Minibinder design against a DUF4404 domain-containing protein

The target is a DUF4404 domain-containing protein from unclassified Gammaproteobacteria, or possibly one domain of it: MSDIKLQNELEKLRREVNNPASDNEAIREKLNLLINDIEKKLDQPADEDHHRYLVRGIKDAIRQFESEHLRATAILNDIMVILSNMGI

The starting design is a 64-residue helical minibinder: MLSEEDKEEIKELYDAFLDGDDDTSLLRAISLLLDNGEEEAAEEISEAYKRKRREKRKKEKKKN

Predicted starting complex, target first:
Amino acid sequence: MSDIKLQNELEKLRREVNNPASDNEAIREKLNLLINDIEKKLDQPADEDHHRYLVRGIKDAIRQFESEHLRATAILNDIMVILSNMGI
Amino acid sequence: MLSEEDKEEIKELYDAFLDGDDDTSLLRAISLLLDNGEEEAAEEISEAYKRKRREKRKKEKKKN
Repeated sequence: MSDIKLQNELEKLRREVNNPASDNEAIREKLNLLINDIEKKLDQPADEDHHRYLVRGIKDAIRQFESEHLRATAILNDIMVILSNMGI
Repeated sequence: MLSEEDKEEIKELYDAFLDGDDDTSLLRAISLLLDNGEEEAAEEISEAYKRKRREKRKKEKKKN
């Protein structure tokens, strides 16, 4: 259930990275790294150390993107909420 | 197209922002608007979010 929601948001994030209208290479690189970390969370959902690392990385990305990339910021916030609801 | 449930949720999130309870509630509202193709409305709400974040940072600097 939460995995399905996370997969859906991950698809939105992948689409955003592939969006040619978004010309910020630094944002694209950071989004790709976050996508890899989210995929690891889906593969290893019980890893509490990775979970905390992922949440922290998403918070940092939101701060970085909130003035430059509205759509990515909104997607990342939704992901952070989903991770929080997963109970750890 | 926004559903009635989405309109209700956006209204609740915007009211929570006005009450000062949760700055991140606007990011949730922005997500709902973008999912439904309301990009201009999402941009307007984004500006309010950024303005509030800048004001919060200024207050923290003054106290320190």

The site is mostly helical and runs along the target from I62 to V81, with S67 in a loop and K12 joining from an earlier helix. It mixes nonpolar residues such as L70, A74 and V81 with charged ones such as R63, E66, R71 and D78. The binder faces it with helices 2 and 3. All structures and binding outcomes here are computed predictions, not measurements. Mutations are always in the binder, and each variant is compared with the parent, the best design up to that point.

1. D35E, Y49Q, K50H and R53A together rank worse than the starting design. In the parent, D35 forms a salt bridge with target K12 and K50 rests against target S67, while Y49 and R53 hold target E66 by a hydrogen bond and a salt bridge, respectively. The variant cannot be placed reliably, so its contacts are unknown. Weakening the hold on E66 is a plausible cost, but no single mutation can be blamed.

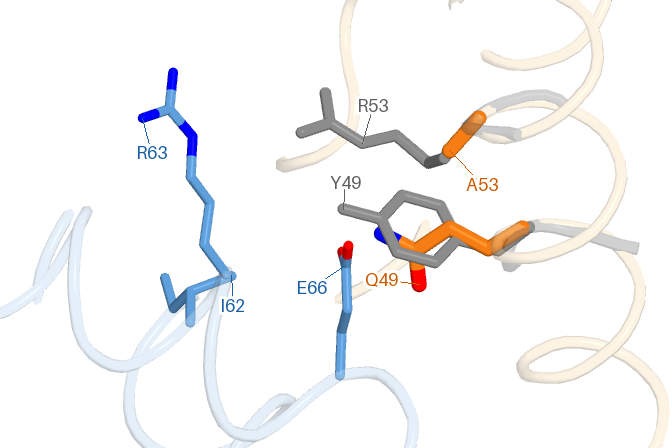
R53A and Y49Q laid onto the parent's pose near target I62, R63 and E66, with old side chains in gray, new ones in orange and target residues in blue. Throughout, dashed lines are the polar contacts of just the one model drawn; some don't hold up in repeat predictions, and the text doesn't count them.

2. The set T24S, I45L, S46H and R57E is predicted to stabilize the complex. T24 only grazes target N77, whereas S24 hydrogen-bonds to it, with backbone involved as well. H46 keeps the contact S46 has with target L70 and is long enough to hydrogen-bond to the backbone of target E66. Position 45 stays off the interface. The new bonds may outweigh the loss of the salt bridges from R57 to target E66 and from R28 to target D78. All four mutations carry forward.

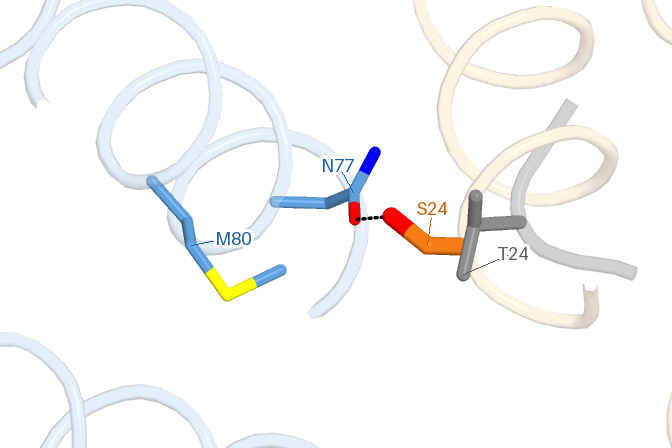
T24S with target N77 and M80.

3. Combining E39I with K50E gives a variant that ranks worse. Isoleucine cannot replace the salt bridge from E39 to target R71, and it makes no lasting contact, although binder D35 now pairs with R71. K50 lies against target S67, while E50 only brushes S67 and its neighbor E66. Either the missing charge at 39 or the reversed charge at 50 could be responsible.

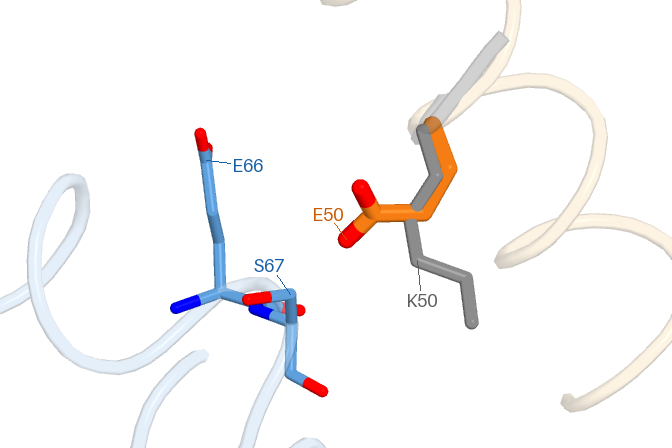
K50E with target E66 and S67.

4. L27V with E39K is predicted to destabilize the complex greatly. The parent's L27 sits against target T73 and N77, which the shorter valine may struggle to reach. Lysine at 39 puts a positive charge where glutamate pairs with target R71. Both explanations are inferred from the parent, since the variant has no dependable pose.

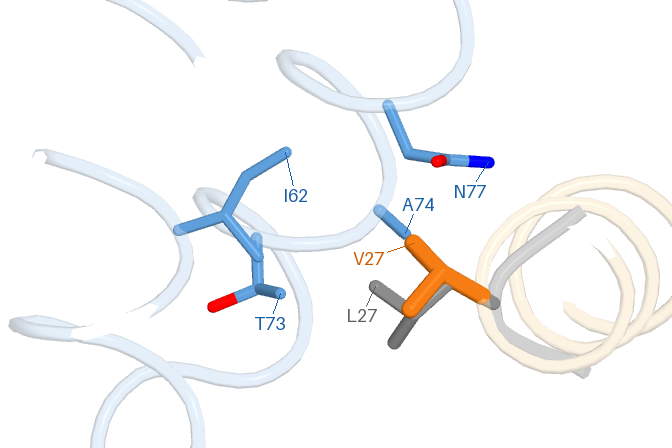
L27V laid onto the parent's pose, with target I62, T73, A74 and N77.

5. K63N leaves the ranking about where it is. Neither lysine nor asparagine at this position near the end of binder helix 3 keeps contact with the target. The salt bridge from binder R28 to target D78 reappears without any evident benefit, and the parent is retained.

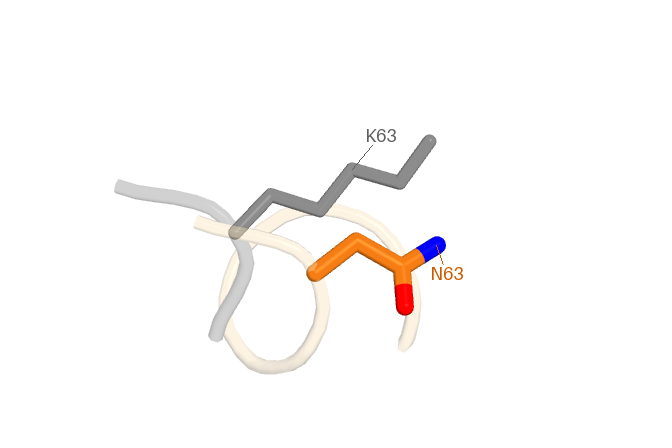
K63N, with no target residue near enough to show.

6. With R28Q and A48I, the design ranks far better. The parent's R28 makes only glancing contact with target N77, D78 and V81, while the shorter, neutral Q28 settles against V81. Position 48 does not engage the target as either residue, though isoleucine might fill out the binder's own packing. The gain comes despite binder E57 now lying near the like charge of target E66. Both mutations are kept, and their contributions cannot be separated.

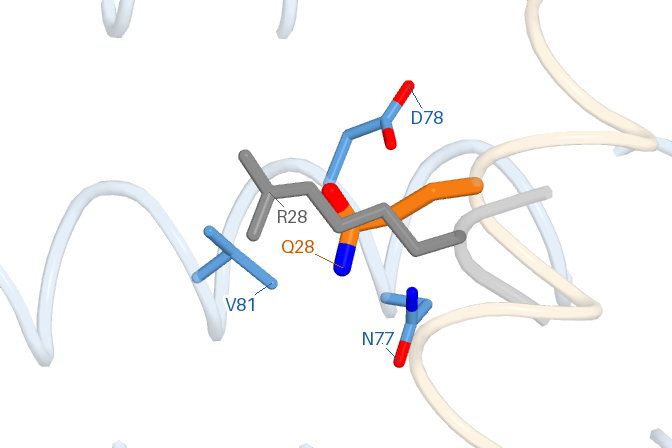
R28Q with target N77, D78 and V81.

7. K59R has no appreciable effect on the predicted stability of the complex. It exchanges one positive side chain for another late in binder helix 3, where neither has a steady partner on the target. The parent keeps K59.

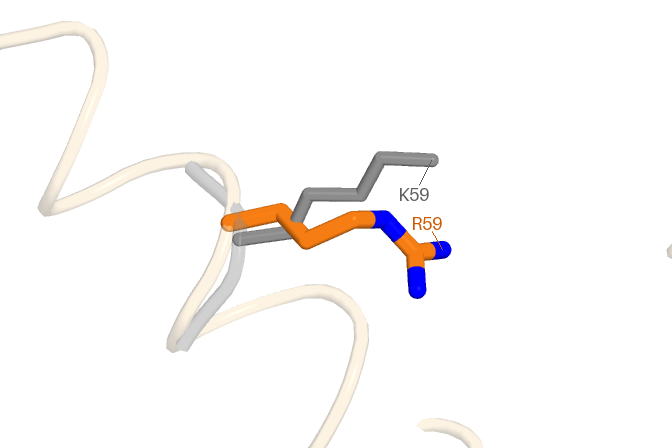
K59R, with no target residue within drawing distance.

8. L34M is predicted to destabilize the complex. Leucine and methionine both lie against target L70 and R71, so the contacts alone do not explain the result. Branched leucine may fit this surface more snugly than methionine, which also has more flexibility to lose on binding.

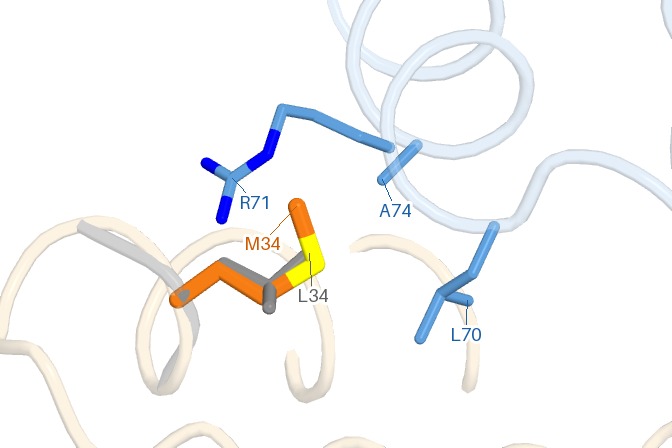
L34M with target L70, R71 and A74.

9. A variant carrying L27M, S31A, L45M and H46Y ranks far worse. In the parent, L27 meets target T73 and N77, S31 hydrogen-bonds to target D78, and H46 touches target L70 while bonding to the backbone of E66. L45 is away from the interface. Alanine lacks the serine hydroxyl, and tyrosine is probably too long to reproduce the histidine's bond. The variant's placement is too uncertain to show which change matters.

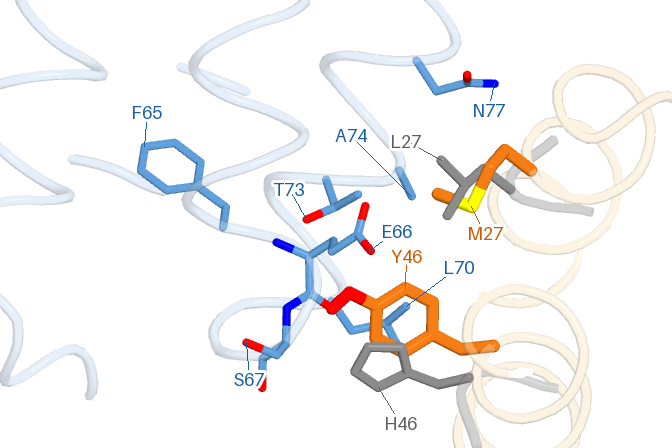
H46Y and L27M with target F65, E66, S67, L70, T73, A74 and N77.

10. Pairing S31D with E57K ranks worse. S31 hydrogen-bonds to target D78. D31 instead lies against target A74 and D78 and forms a salt bridge with target K12, but its charge sits close to the acidic target residues E9 and D78. Binder D35 also ends up near that E9. K57 turns a like-charge approach to target E66 into a salt bridge, which looks helpful, so the crowding of acids around position 31 is the likelier cause.

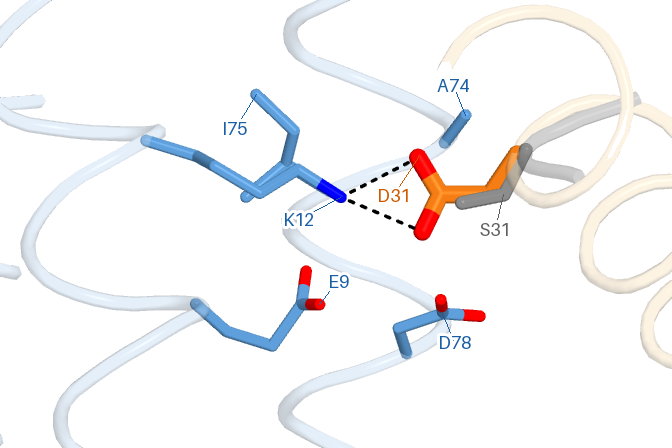
S31D with target E9, K12, A74, I75 and D78.

11. D23F is predicted to stabilize the complex. Neither aspartate nor phenylalanine stays in contact with the target, so the effect appears indirect. Elsewhere, binder H46 gains contact with target S67, and binder E57 forms a salt bridge with target R63. Replacing a charge with an aromatic ring in helix 2 may adjust how the binder's helices sit on the site. F23 joins the parent.

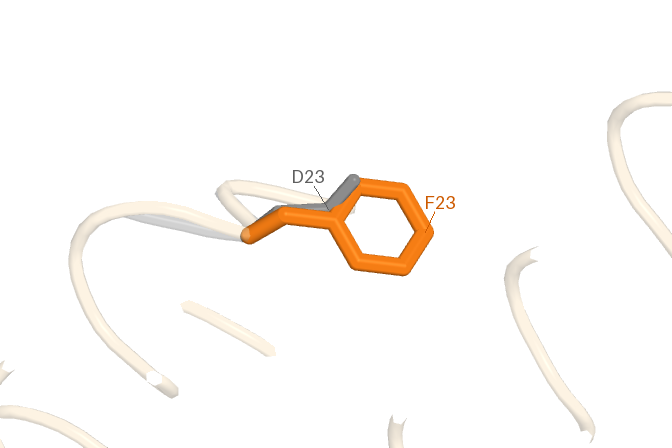
D23F, with no target residue close enough to draw.

12. I30L and E39D together are predicted to destabilize the complex substantially. L30 touches target L70 as I30 does, and D39 keeps the salt bridge that E39 makes with target R71. The unchanged contacts offer no explanation. Moving the branch point at 30 or shortening the acid at 39 could alter the fit in subtler ways.

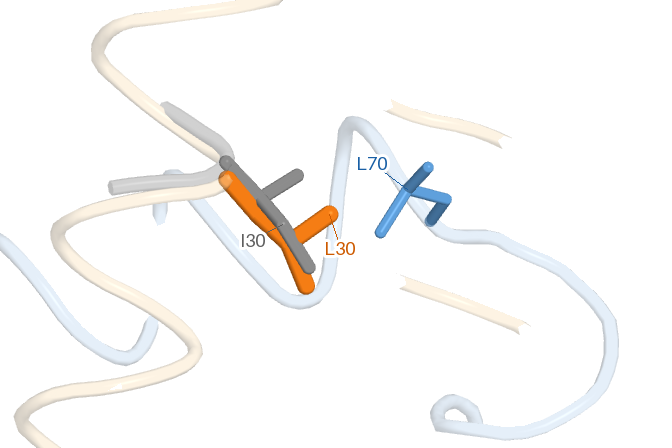
I30L with target L70.

13. The charge reversal E8K ranks about level with the parent. Position 8 is in binder helix 1, and neither side chain makes lasting contact with the target, which fits the lack of effect. E8 is retained.

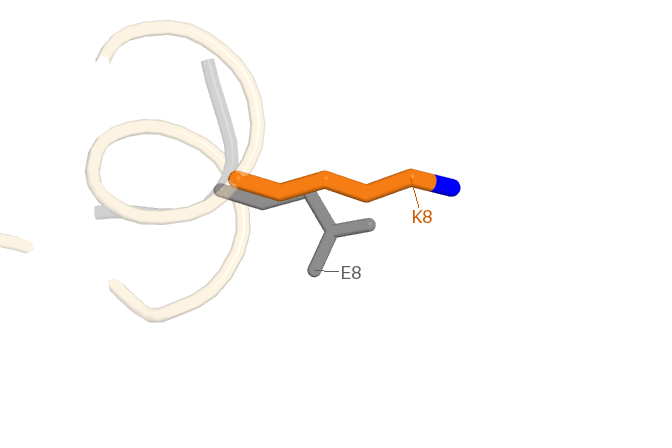
E8K, with no target residue nearby to show.

14. On its own, E39D makes essentially no difference to the ranking. Aspartate is shorter than glutamate by one carbon but still forms the salt bridge with target R71, so either acid seems to serve. This points to I30L as the main source of the loss in variant 12, unless the two mutations interact. The parent keeps E39.

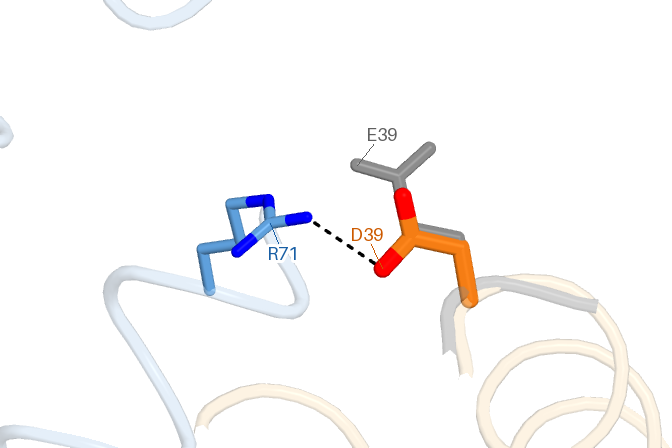
E39D with target R71.

15. L34F plus Y49Q ranks far worse. F34 contacts target L70 and R71 as leucine does, but with a bulkier ring. Y49 both lies against target E66 and hydrogen-bonds to it, while Q49 scarcely reaches it. Binder F23 now meets E66, H46 and K50 both leave target S67, and R53 moves away from the like charge of target R63. The binder seems to shift on the site, and either mutation could drive that.

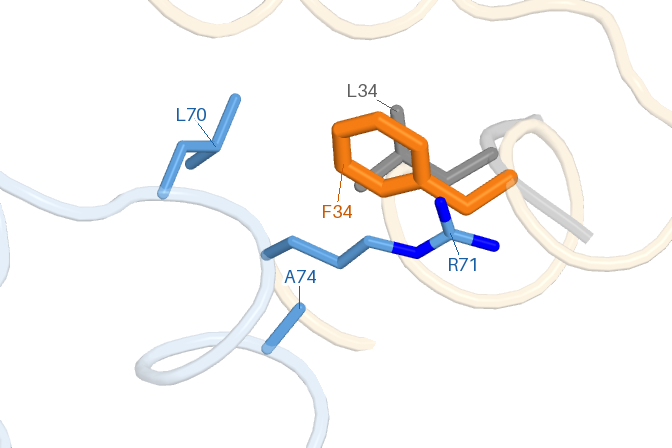
L34F with target L70, R71 and A74.

16. A large destabilization of the complex is predicted for I30F. I30 rests on target L70, and the larger F30 reaches target A74 as well. Binder Y49 also gains contact with L70. However, binder L34 loses L70, and H46 loses both its contact with target S67 and its bond to the backbone of target E66. The ring probably displaces its neighbors. Since leucine also appears to fit poorly here, the shape of isoleucine seems to matter beyond its hydrophobicity.

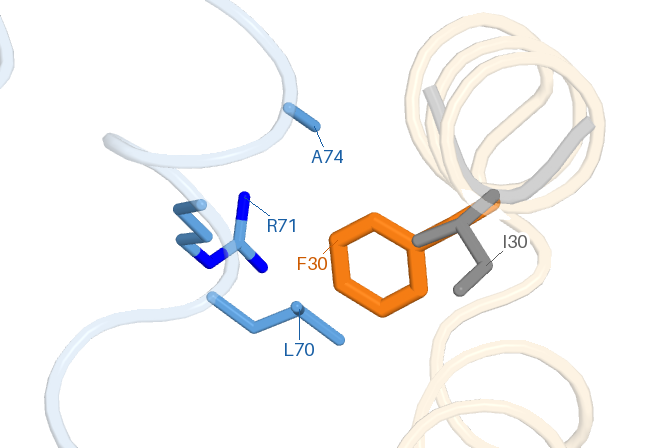
I30F with target L70, R71 and A74.

17. K50E alone ranks far worse. K50 lies against target S67, and E50 hydrogen-bonds to that residue instead. Meanwhile, binder H46 loses S67 and binder L34 loses target L70. A negative charge near target E66 may unsettle the surrounding packing by more than the new bond repays. This also fits variant 3, where the same mutation is part of a lower-ranked design. K50 stays.

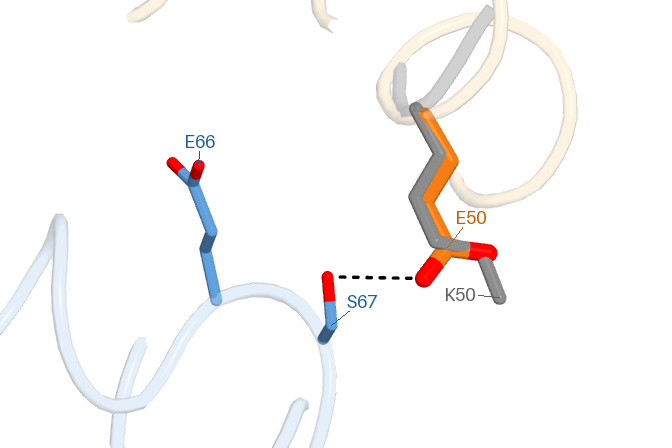
K50E with target E66 and S67.

The best design overall is variant 11, which ranks far better than the start and has a confidently predicted interface. It carries D23F, T24S, R28Q, I45L, S46H, A48I and R57E: MLSEEDKEEIKELYDAFLDGDDFSSLLQAISLLLDNGEEEAAEELHEIYKRKRREKEKKEKKKN

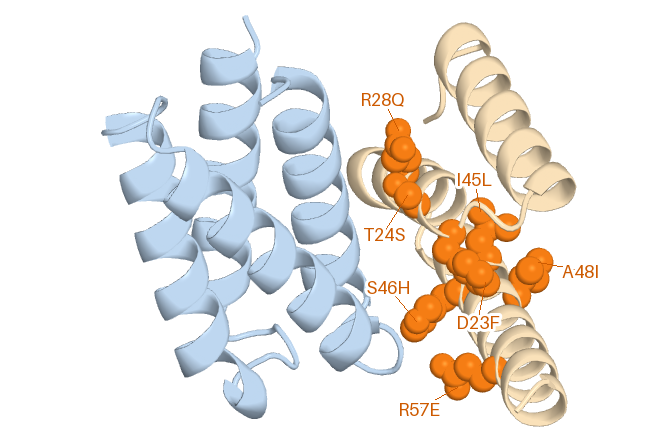
The whole final complex, with the target in pale blue, the binder in pale orange and the side chains that differ from the start as orange spheres.

For this target, the predictions favor a closely fitted nonpolar center around its L70, made by binder I30 and L34 with H46 alongside. Isoleucine at 30 and leucine at 34 are preferred, and other hydrophobic side chains rank lower even when they keep the same partners. Further along helix 2, the favored design has leucine at 27 against target T73 and N77, serine at 24 bonding to N77, glutamine at 28 against target V81, and a small neutral hydroxyl at 31 for target D78. Those choices are supported only by variants with several mutations.

Around the center, the predictions favor complementary polar groups. Target R71 is served by either acid at binder position 39, and target K12 pairs with binder D35. Target E66 is held by binder H46, Y49 and R53, target S67 by H46 and K50, and target R63 by E57. Away from direct contact, phenylalanine is preferred to aspartate at binder position 23, while the changes tried at 8, 59 and 63 make little difference.

The predictions argue against an acid at binder position 50 and against reshaping or enlarging 30 and 34. Less certainly, they disfavor an acid at 31, loss of the negative charge at 39 and loss of the tyrosine at 49. An added contact is not enough to improve predicted binding when neighboring contacts give way.